Sequence edits at a nanobody interface with a Pirellulaceae protein

The target was a putative transmembrane region and signal peptide protein from Pirellulaceae, and the sequence used may represent one domain of it.

Target sequence: MSRYSMFAVLPCLVFASIVPAQGDEHTQPLLKRLAGVWDVEEGVNQGEEIPEDELEGTIMKIEKNMIITYDREKREVYRALFTVDETKKPVQIDMTTEMKGMPPMKSLGIIQMEEGDEFELCYALPGADRPKEFQSPKGSKVMLFEAERED

Starting nanobody (VHH) sequence: EVQLVESGGGLVQPGRSLTLSCAASGFTFDLDYAGWYRQAPGKQRELVAAILGDYPMEADSVKGRFTISRDNAKNSIYLQMNSLRPEDTALYYCAKYSRRFIGLLFPDYVAYWGQGTQVTVSS

Folding the sequences together gives this model.
């Protein structure tokens, strides 16, 4: 009888250098403005709101070009390297999940900051097209999340 | 309440095929996020294949030889294993992922494991 639970295997990520914007903080690259720890407040999974008791305690930690999501039990449940293209409206974000021995999974999304303390992230499941709006309709293969910076 | 039961393992010669089945009971009919893992003696358990909603994926080491599939009517997933090699010898586990995934769904967040079915590839 197996008594073993899961475990996390770390680390294998390469940190990319981010060239900061010159000038005041209003001109900083989005990548730098996204850095920090974020509470996930709302989520929609293809038309279904994720129940708040399932979201409680979920955080995203963003550092340089990496997103790591932890659940309420402090377990890492998601990790991706990302790039942003601020020349697009909405801003485009490409996320690539890295796992040794697996093909990379790429998710195409859009992201926007709301007042600096909140952002919305809307992305397609692997193999689906980038969303054009911050919506997650039924059958869309699109996820929508709203996060607030942790104090 | 949730049980995953694997079947279809056995002893086979190299180059042959084998189909593993995993039947689930106690599930409600929400999204099927599931996969197959294997553990060879002395090695860590590794992901072999996963299905994320309608998106199947297979590990690089078995791509082109193994295929995951799902039959919702039977509440089952399958692993078709072709061109088997001695290196495929392992205990194969069915796994169901949590619907609690936030962000990109990734198959290493397993909520339930099956008991395993042994696959042995040898002359």
């Amino acid at each position: 009888m197996s008594r073993y639970s899961m475990f996390a295997v770390l680390p294998c990520l390469v940190f990319a250098s981010i060239v900061p914007a010159q000038g005041d903080e209003h001109t900083q690259p989005l990548l730098k403005r996204l850095a920090g720890v974020w509470d996930v407040e709302e989520g929609v999974n293809q038309g279904e709101e994720i129940p708040e008791d399932e979201l409680e305690g979920t955080i995203m930690k963003i550092e340089k070009n990496m997103i790591i999501t932890y659940d309420r039990e402090k377990r890492e449940v998601y990790r991706a390297l990302f790039t942003v293209d601020e020349t697009k409206k909405p801003v485009q974000i490409d996320m690539t999940t890295e796992m040794k021995g697996m093909p990379p999974m790429k998710s195409l999304g859009i992201i926007q900051m709301e007042e600096g303390d909140e952002f919305e992230l809307c992305y397609a499941l692997p193999g689906a097209d980038r969303p054009k709006e911050f919506q997650s309709p039924k059958g869309s293969k699109v996820m929508l999340f709203e996060a607030e910076r942790e104090d | 309440e949730v049980q995953l039961v694997e079947s279809g393992g056995g002893l086979v010669q190299p180059g042959r095929s084998l189909t593993l089945s995993c039947a689930a009971s106690g599930f409600t009919f929400d999204l099927d996020y599931a996969g197959w893992y294997r553990q060879a003696p002395g090695k860590q358990r590794e992901l072999v294949a996963a299905i994320l909603g309608d998106y199947p994926m297979e590990a690089d080491s078995v791509k082109g030889r193994f295929t995951i599939s799902r039959d919702n009517a039977k509440n089952s997933i399958y692993l078709q294993m072709n061109s088997l090699r001695p290196e495929d010898t392992a205990l194969y586990y069915c796994a169901k992922y949590s619907r609690r995934f936030i962000g990109l769904l990734f198959p290493d967040y397993v909520a339930y494991w099956g008991q395993g079915t042994q696959v042995t590839v040898s002359s």

The site on the target combined nonpolar residues, including L55, V77, Y78 and F145, with charged ones such as E48, E54 and D71. It extended to the target's M99, M102 and M105 and its loop around P126. Numbering is sequential along each chain and follows no antibody scheme. All structures were predicted, and every binding outcome was inferred from them without measurement. Each variant was compared with the parent sequence, the best design at that point, from which it was made. Residues belong to the binder unless assigned to the target.

1. The CDR3 edits I102S and G103I were predicted to leave binding about the same and were not kept. I102 had lain against target V40, L55, T58, T69 and F145, whereas serine only grazed target Y78. Position 103 lost its backbone hydrogen bond to target Y123, and the pose shifted. The contacts did not explain why these losses were tolerated.

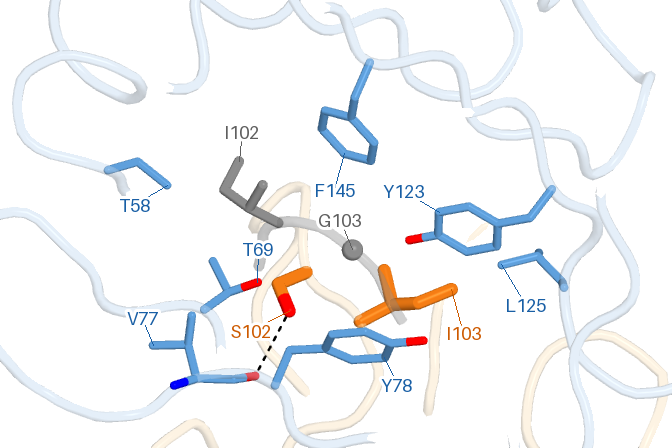
I102S and G103I near target T58, Y78, Y123 and F145, with old side chains gray, new ones orange and target residues blue. Each close-up shows one of several predicted models, with close polar atoms joined by dashes; the text counts only contacts that most of the models share.

2. R99G with R100A, also in CDR3, made no appreciable difference to predicted binding, and the parent sequence stood. Salt bridges to target E48 and D71 disappeared, while A100 met target I50. Removing R100 from beside the like charge of target R72 may have offset the loss.

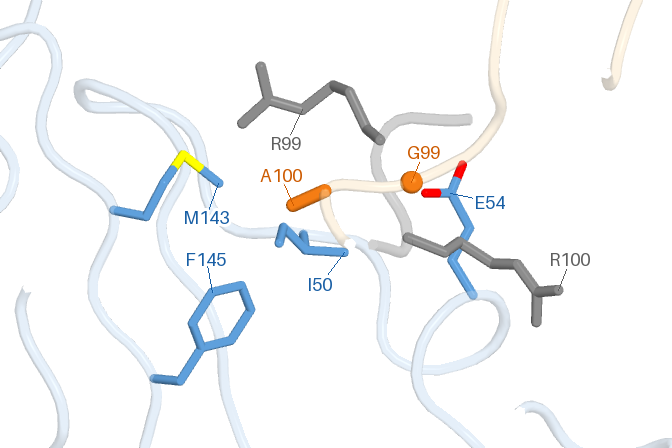
R99G and R100A near target I50, E54, M143 and F145, with the old binder superimposed on the new pose.

3. Y33A in CDR1 and Y109N in CDR3 were predicted to strengthen binding, and both were carried forward. Y33 had brushed target Q46 and L125, and Y109 had rested on target V77, but neither replacement held a steady contact. The pose shifted, bringing L52 onto target P126 and L105 onto target M99 and M105. Removing one or both rings may have let the binder settle differently.

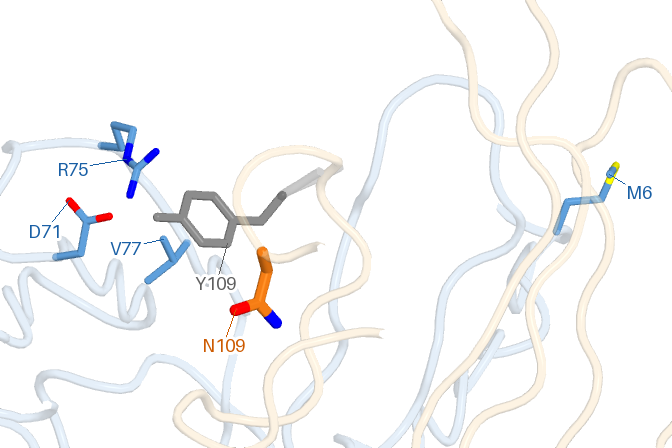
Y109N with target D71, R75 and V77.

4. Weaker binding was predicted for L52F, D54A and R99L, which were discarded. In CDR2, F52 added contact with target M105, but A54 no longer reached target K141. L99 kept the backbone hydrogen bond to target N45 while losing the salt bridge to target E48. Exchanging charged partners for nonpolar groups may have been costly, although no edit was isolated.

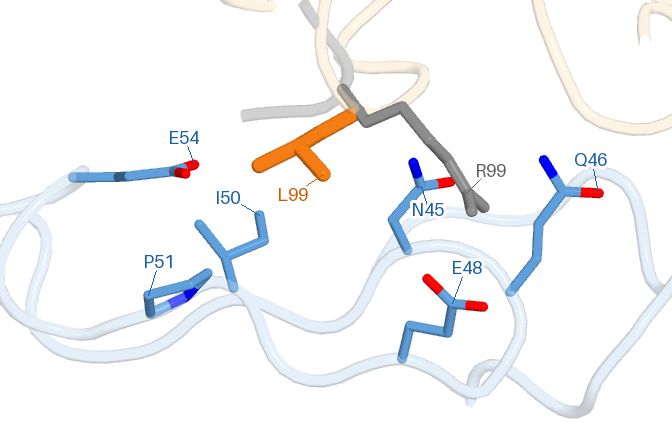
R99L beside target N45, Q46, E48 and E54.

5. The CDR2 pair Y55W and E58Y was predicted to weaken binding and was dropped. Tryptophan covered target P126 and G127 as tyrosine had, and position 58 remained peripheral. Elsewhere, L104 came away from target V77 and Y78, so the cost may have arisen indirectly in CDR3.

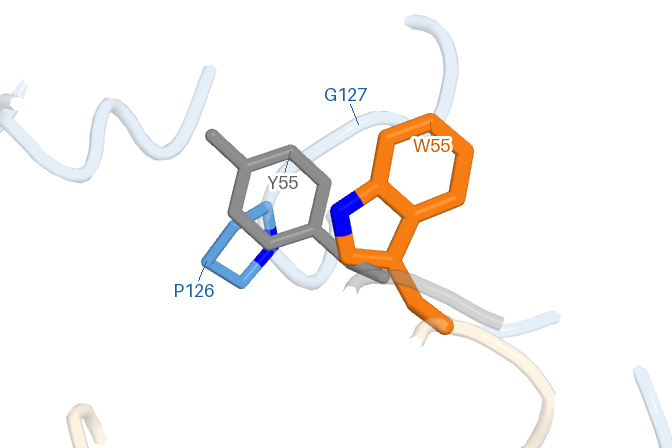
Y55W beside target P126 and G127.

6. Together, G103L and L105F strengthened predicted binding and entered the parent sequence. Glycine had made no stable contact, whereas L103 lay against target Y78. F105 retained the contacts with target M99 and M105, and F101 gained one with target T58. Added nonpolar burial, or the favorable pairing of an aromatic ring with methionine, could have accounted for the gain.

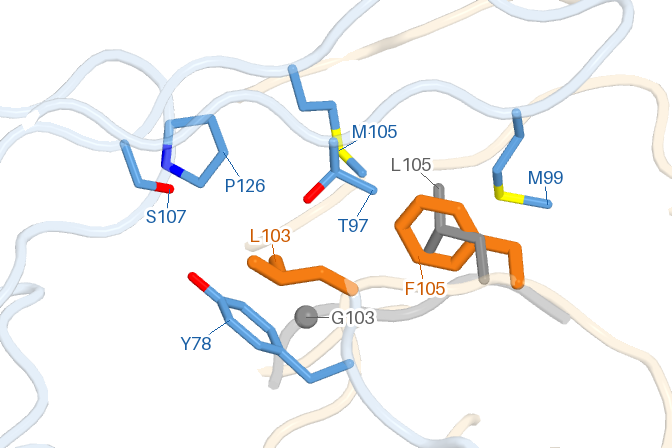
G103L and L105F near target Y78, M99 and M105, with the old binder superimposed on the new pose.

7. L52Q, Y55D and L104I were predicted to weaken binding greatly and were rejected. Positions 52 and 55 both left target P126, although D55 formed a salt bridge with target K141. L104 had spanned target E76 to R79 and target M99, while isoleucine reached only target V77 and Y78. The new charge pair apparently could not repay the packing lost from both loops.

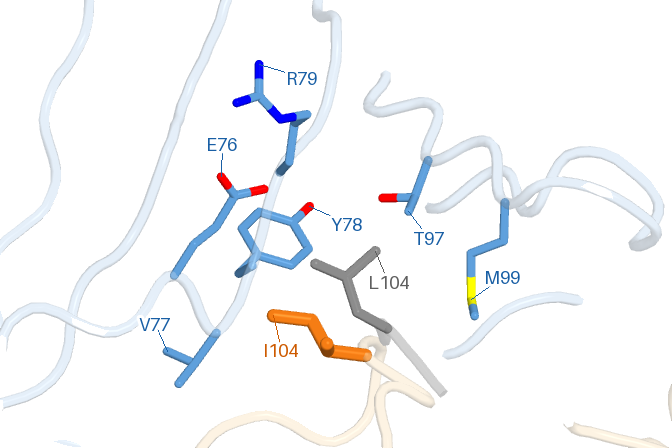
L104I with target E76, V77, Y78, R79 and M99.

8. With D32E and Y55Q, predicted binding weakened, so the parent sequence was retained. Neither acid at position 32 engaged the target steadily. Q55 stayed on target P126 but lost target G127, suggesting that a flexible amide covered this loop less well than a flat ring.

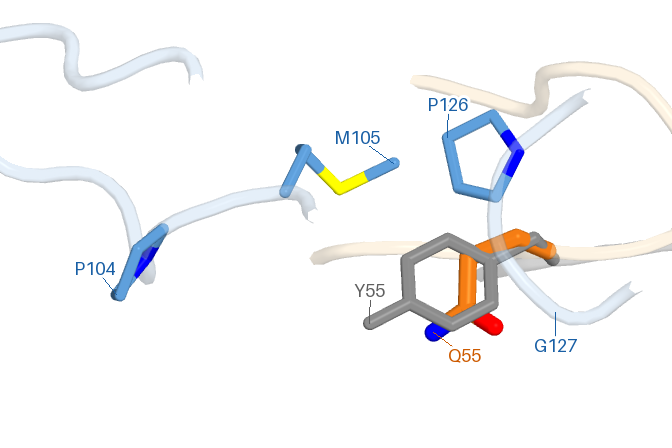
Y55Q near target P104, M105, P126 and G127.

9. A large weakening of binding was predicted for Y55V with A59Y, and neither was kept. Y55 had covered target P126 and G127, while A59 had skimmed target G101 and M102. The variant could not be placed reliably on the target, leaving no new contacts to interpret.

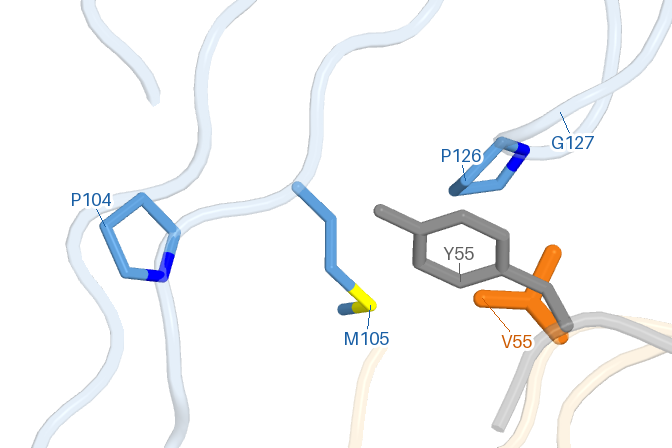
Y55V with target P104, M105, P126 and G127.

10. D32Y, L52I and F106K were predicted to strengthen binding, and all three were adopted. Y32 gained a light contact with target E54, and I52 preserved the packing against target L125 and P126. Position 106 exchanged contact with target M99 for a hydrogen bond to the backbone of target E76. R99 also gained a salt bridge to target E73. A better polar match to this acidic stretch was plausible, but the edits' contributions could not be separated.

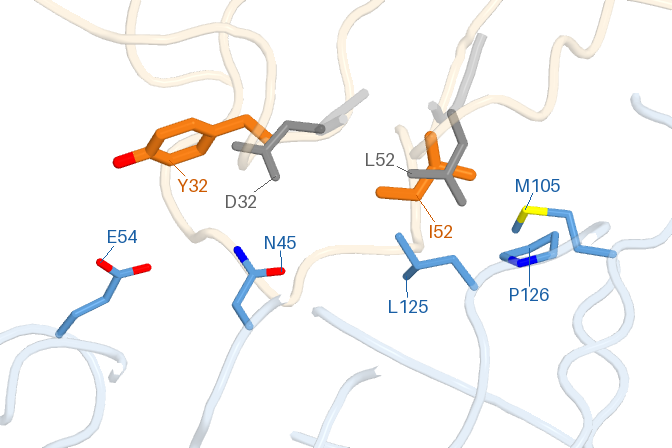
L52I and D32Y near target N45, E54, L125 and P126.

11. Predicted binding was essentially unchanged by Y32F and I52V, which were not carried forward. F32 lost the marginal contact with target E54, while V52 still met target L125 and P126. A smaller branched side chain therefore seemed sufficient at position 52.

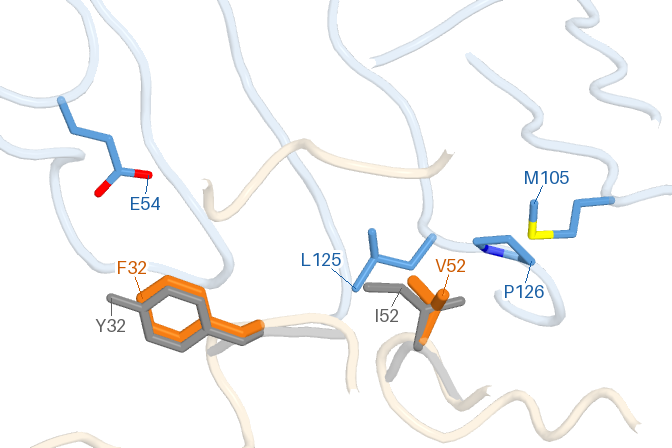
I52V and Y32F near target E54, M105, L125 and P126.

12. M57Y, L104N and D108E also had little net effect on predicted binding, and the parent sequence stayed. N104 gave up packing against target Y78, R79 and M99, but hydrogen bonded to target E76 and preserved the backbone pairing with target V77. Y57 added a hydrogen bond to the backbone of target P103, and E108 kept the backbone bond to target R75. The new polar contacts may have balanced the lost packing.

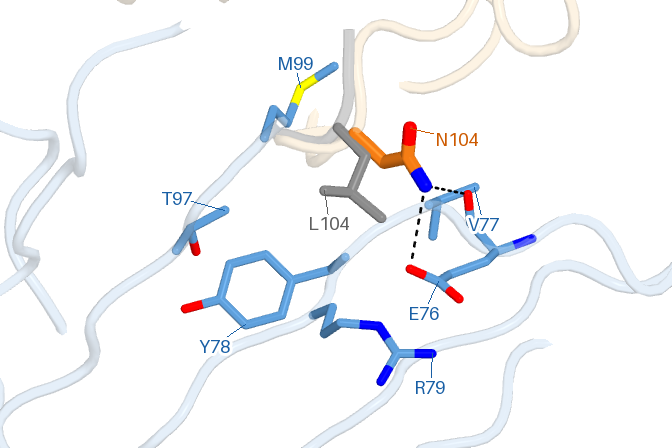
L104N beside target E76, V77, Y78 and R79.

13. G53S and F101Y were predicted to weaken binding and were set aside. Position 53 remained at the margin. F101 had nestled among target I50, L55, T58, V77 and F145, but tyrosine retained only target V77. This largely nonpolar pocket probably accommodated a hydroxyl poorly, though an effect of G53S could not be excluded.

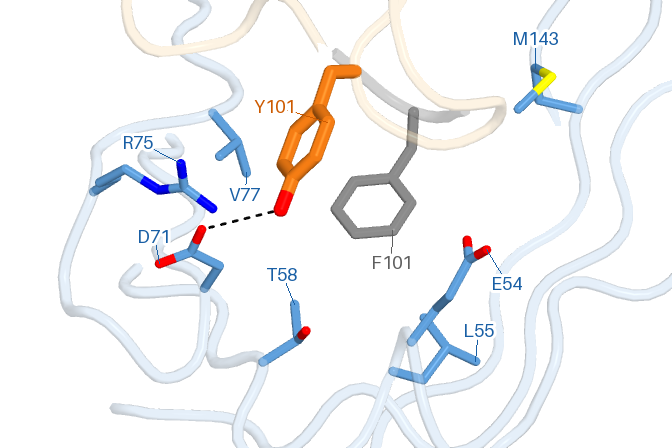
F101Y among target L55, T58, D71 and V77.

14. Combining Y32D with K106L weakened predicted binding, and the variant was discarded. Neither new residue held a steady contact, so the light touch on target E54 and the hydrogen bond to the backbone of target E76 were gone. R100 also lost its packing against target P51 and E54. Variant 12 had lost the same lysine bond without net penalty, so that bond alone was an uncertain explanation.

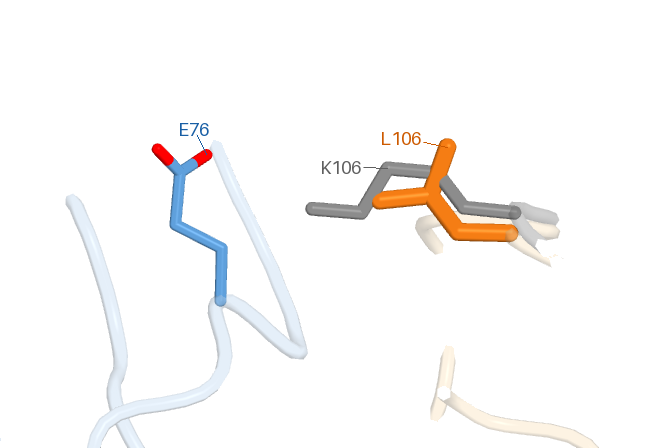
K106L beside target E76.

15. E58Y and L104M were predicted to weaken binding sharply and were not retained. Position 58 stayed peripheral, but M104 kept only the packing against target V77 and lost the backbone hydrogen bond to it. I52 also moved off target L125 and P126. Hydrophobic character alone seemed insufficient at position 104.

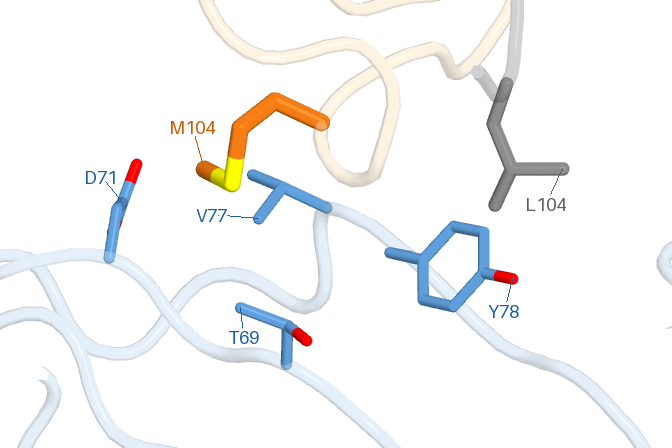
L104M near target T69, D71, V77 and Y78, with the old binder superimposed on the new pose.

16. Much weaker binding was likewise predicted for D54Y with L104W, leaving the parent sequence in place. Position 54 only grazed target K141 before and after. W104 packed broadly, including against target R79, T97 and M99, and hydrogen bonded to target E76, yet lost target Y78 and the backbone pairing with target V77. The bulky ring may have displaced the loop from that strand.

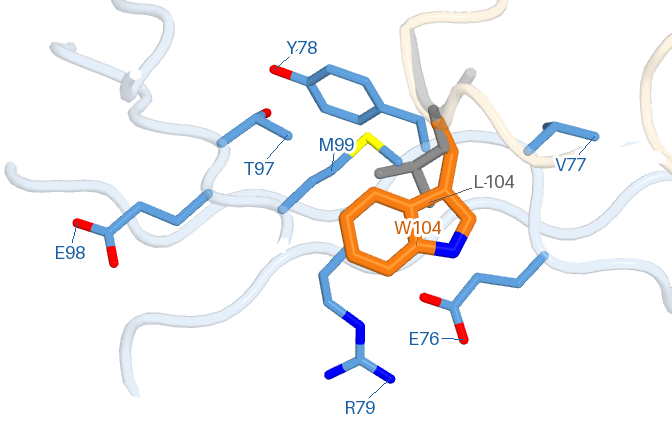
W104, introduced by L104W, among target E76, V77, R79, T97 and M99.

17. D54W and R99Y were predicted to weaken binding and were dropped. W54 gained packing against target G127 and K141. Y99 hydrogen bonded to target D71 but lacked arginine's salt bridges to target D71 and E73. Because glycine had been tolerated at position 99 in an earlier parent sequence, added aromatic bulk at either position was at least as plausible a cause as lost charge.

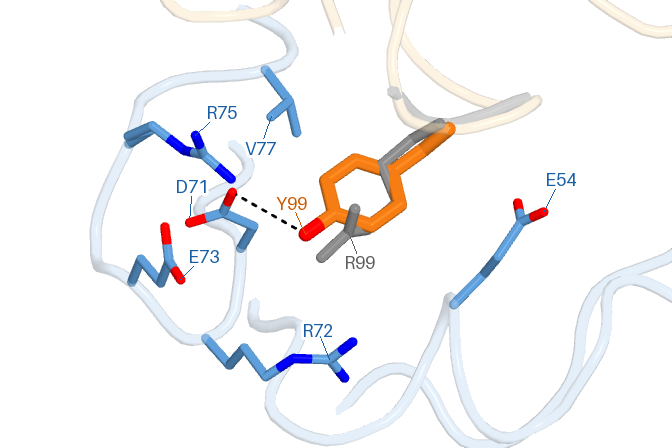
R99Y near target E54, D71, R72, E73 and R75.

18. R99G with L104N left predicted binding about level and did not replace the parent sequence. Glycine lost the salt bridges to target D71 and E73, but also removed a positive charge from beside target R72 and R75, perhaps an even trade. N104 again bonded to target E76 and maintained the backbone pairing with target V77.

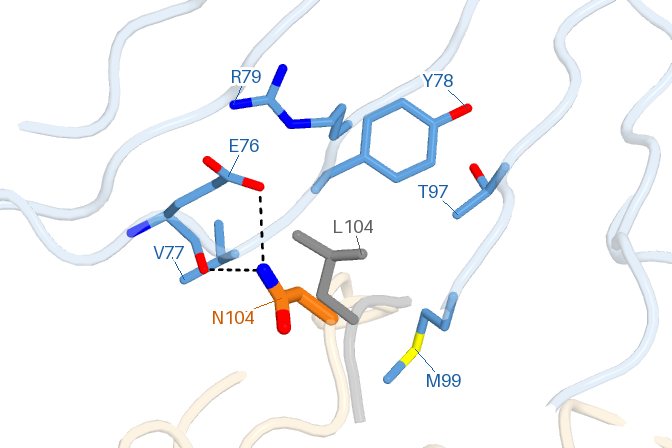
L104N with target E76, V77, R79 and M99.

The best design was variant 10, which carried D32Y, Y33A, L52I, G103L, L105F, F106K and Y109N. Its modelled interface was confident, and it was predicted to bind far more strongly than the starting nanobody.

Final sequence: EVQLVESGGGLVQPGRSLTLSCAASGFTFDLYAAGWYRQAPGKQRELVAAIIGDYPMEADSVKGRFTISRDNAKNSIYLQMNSLRPEDTALYYCAKYSRRFILLFKPDNVAYWGQGTQVTVSS

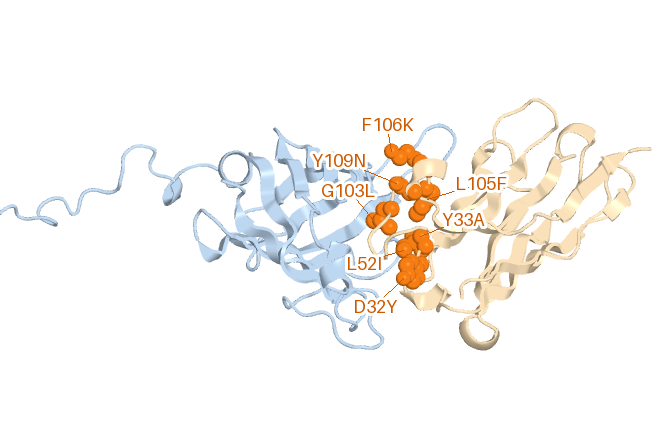
The whole final complex, with the target pale blue, the binder pale orange and side chains that differ from the start as orange spheres.

Overall, the predictions favored a CDR3 whose backbone paired with target V77 through positions 103 and 104. Nonpolar side chains surrounded that pairing: F101 in the pocket lined by target I50, L55 and F145, L103 against target Y78, and F105 against target M99 and M105. Leucine or asparagine preserved the pairing at position 104, whereas isoleucine, methionine and tryptophan each appeared in variants with much weaker predicted binding. The favored design also had a small residue at 33 and polar side chains at 106 and 109, which bonded to the backbone of target E76.

In CDR2, the predictions favored a branched aliphatic residue at 52 and tyrosine at 55, both against the target's P126 loop. They disfavored every variant that replaced Y55, added a hydroxyl to F101, or put leucine or tyrosine at 99, although the salt bridges of R99 appeared dispensable. Since all edits were made in combination, these preferences for individual positions remained inferences.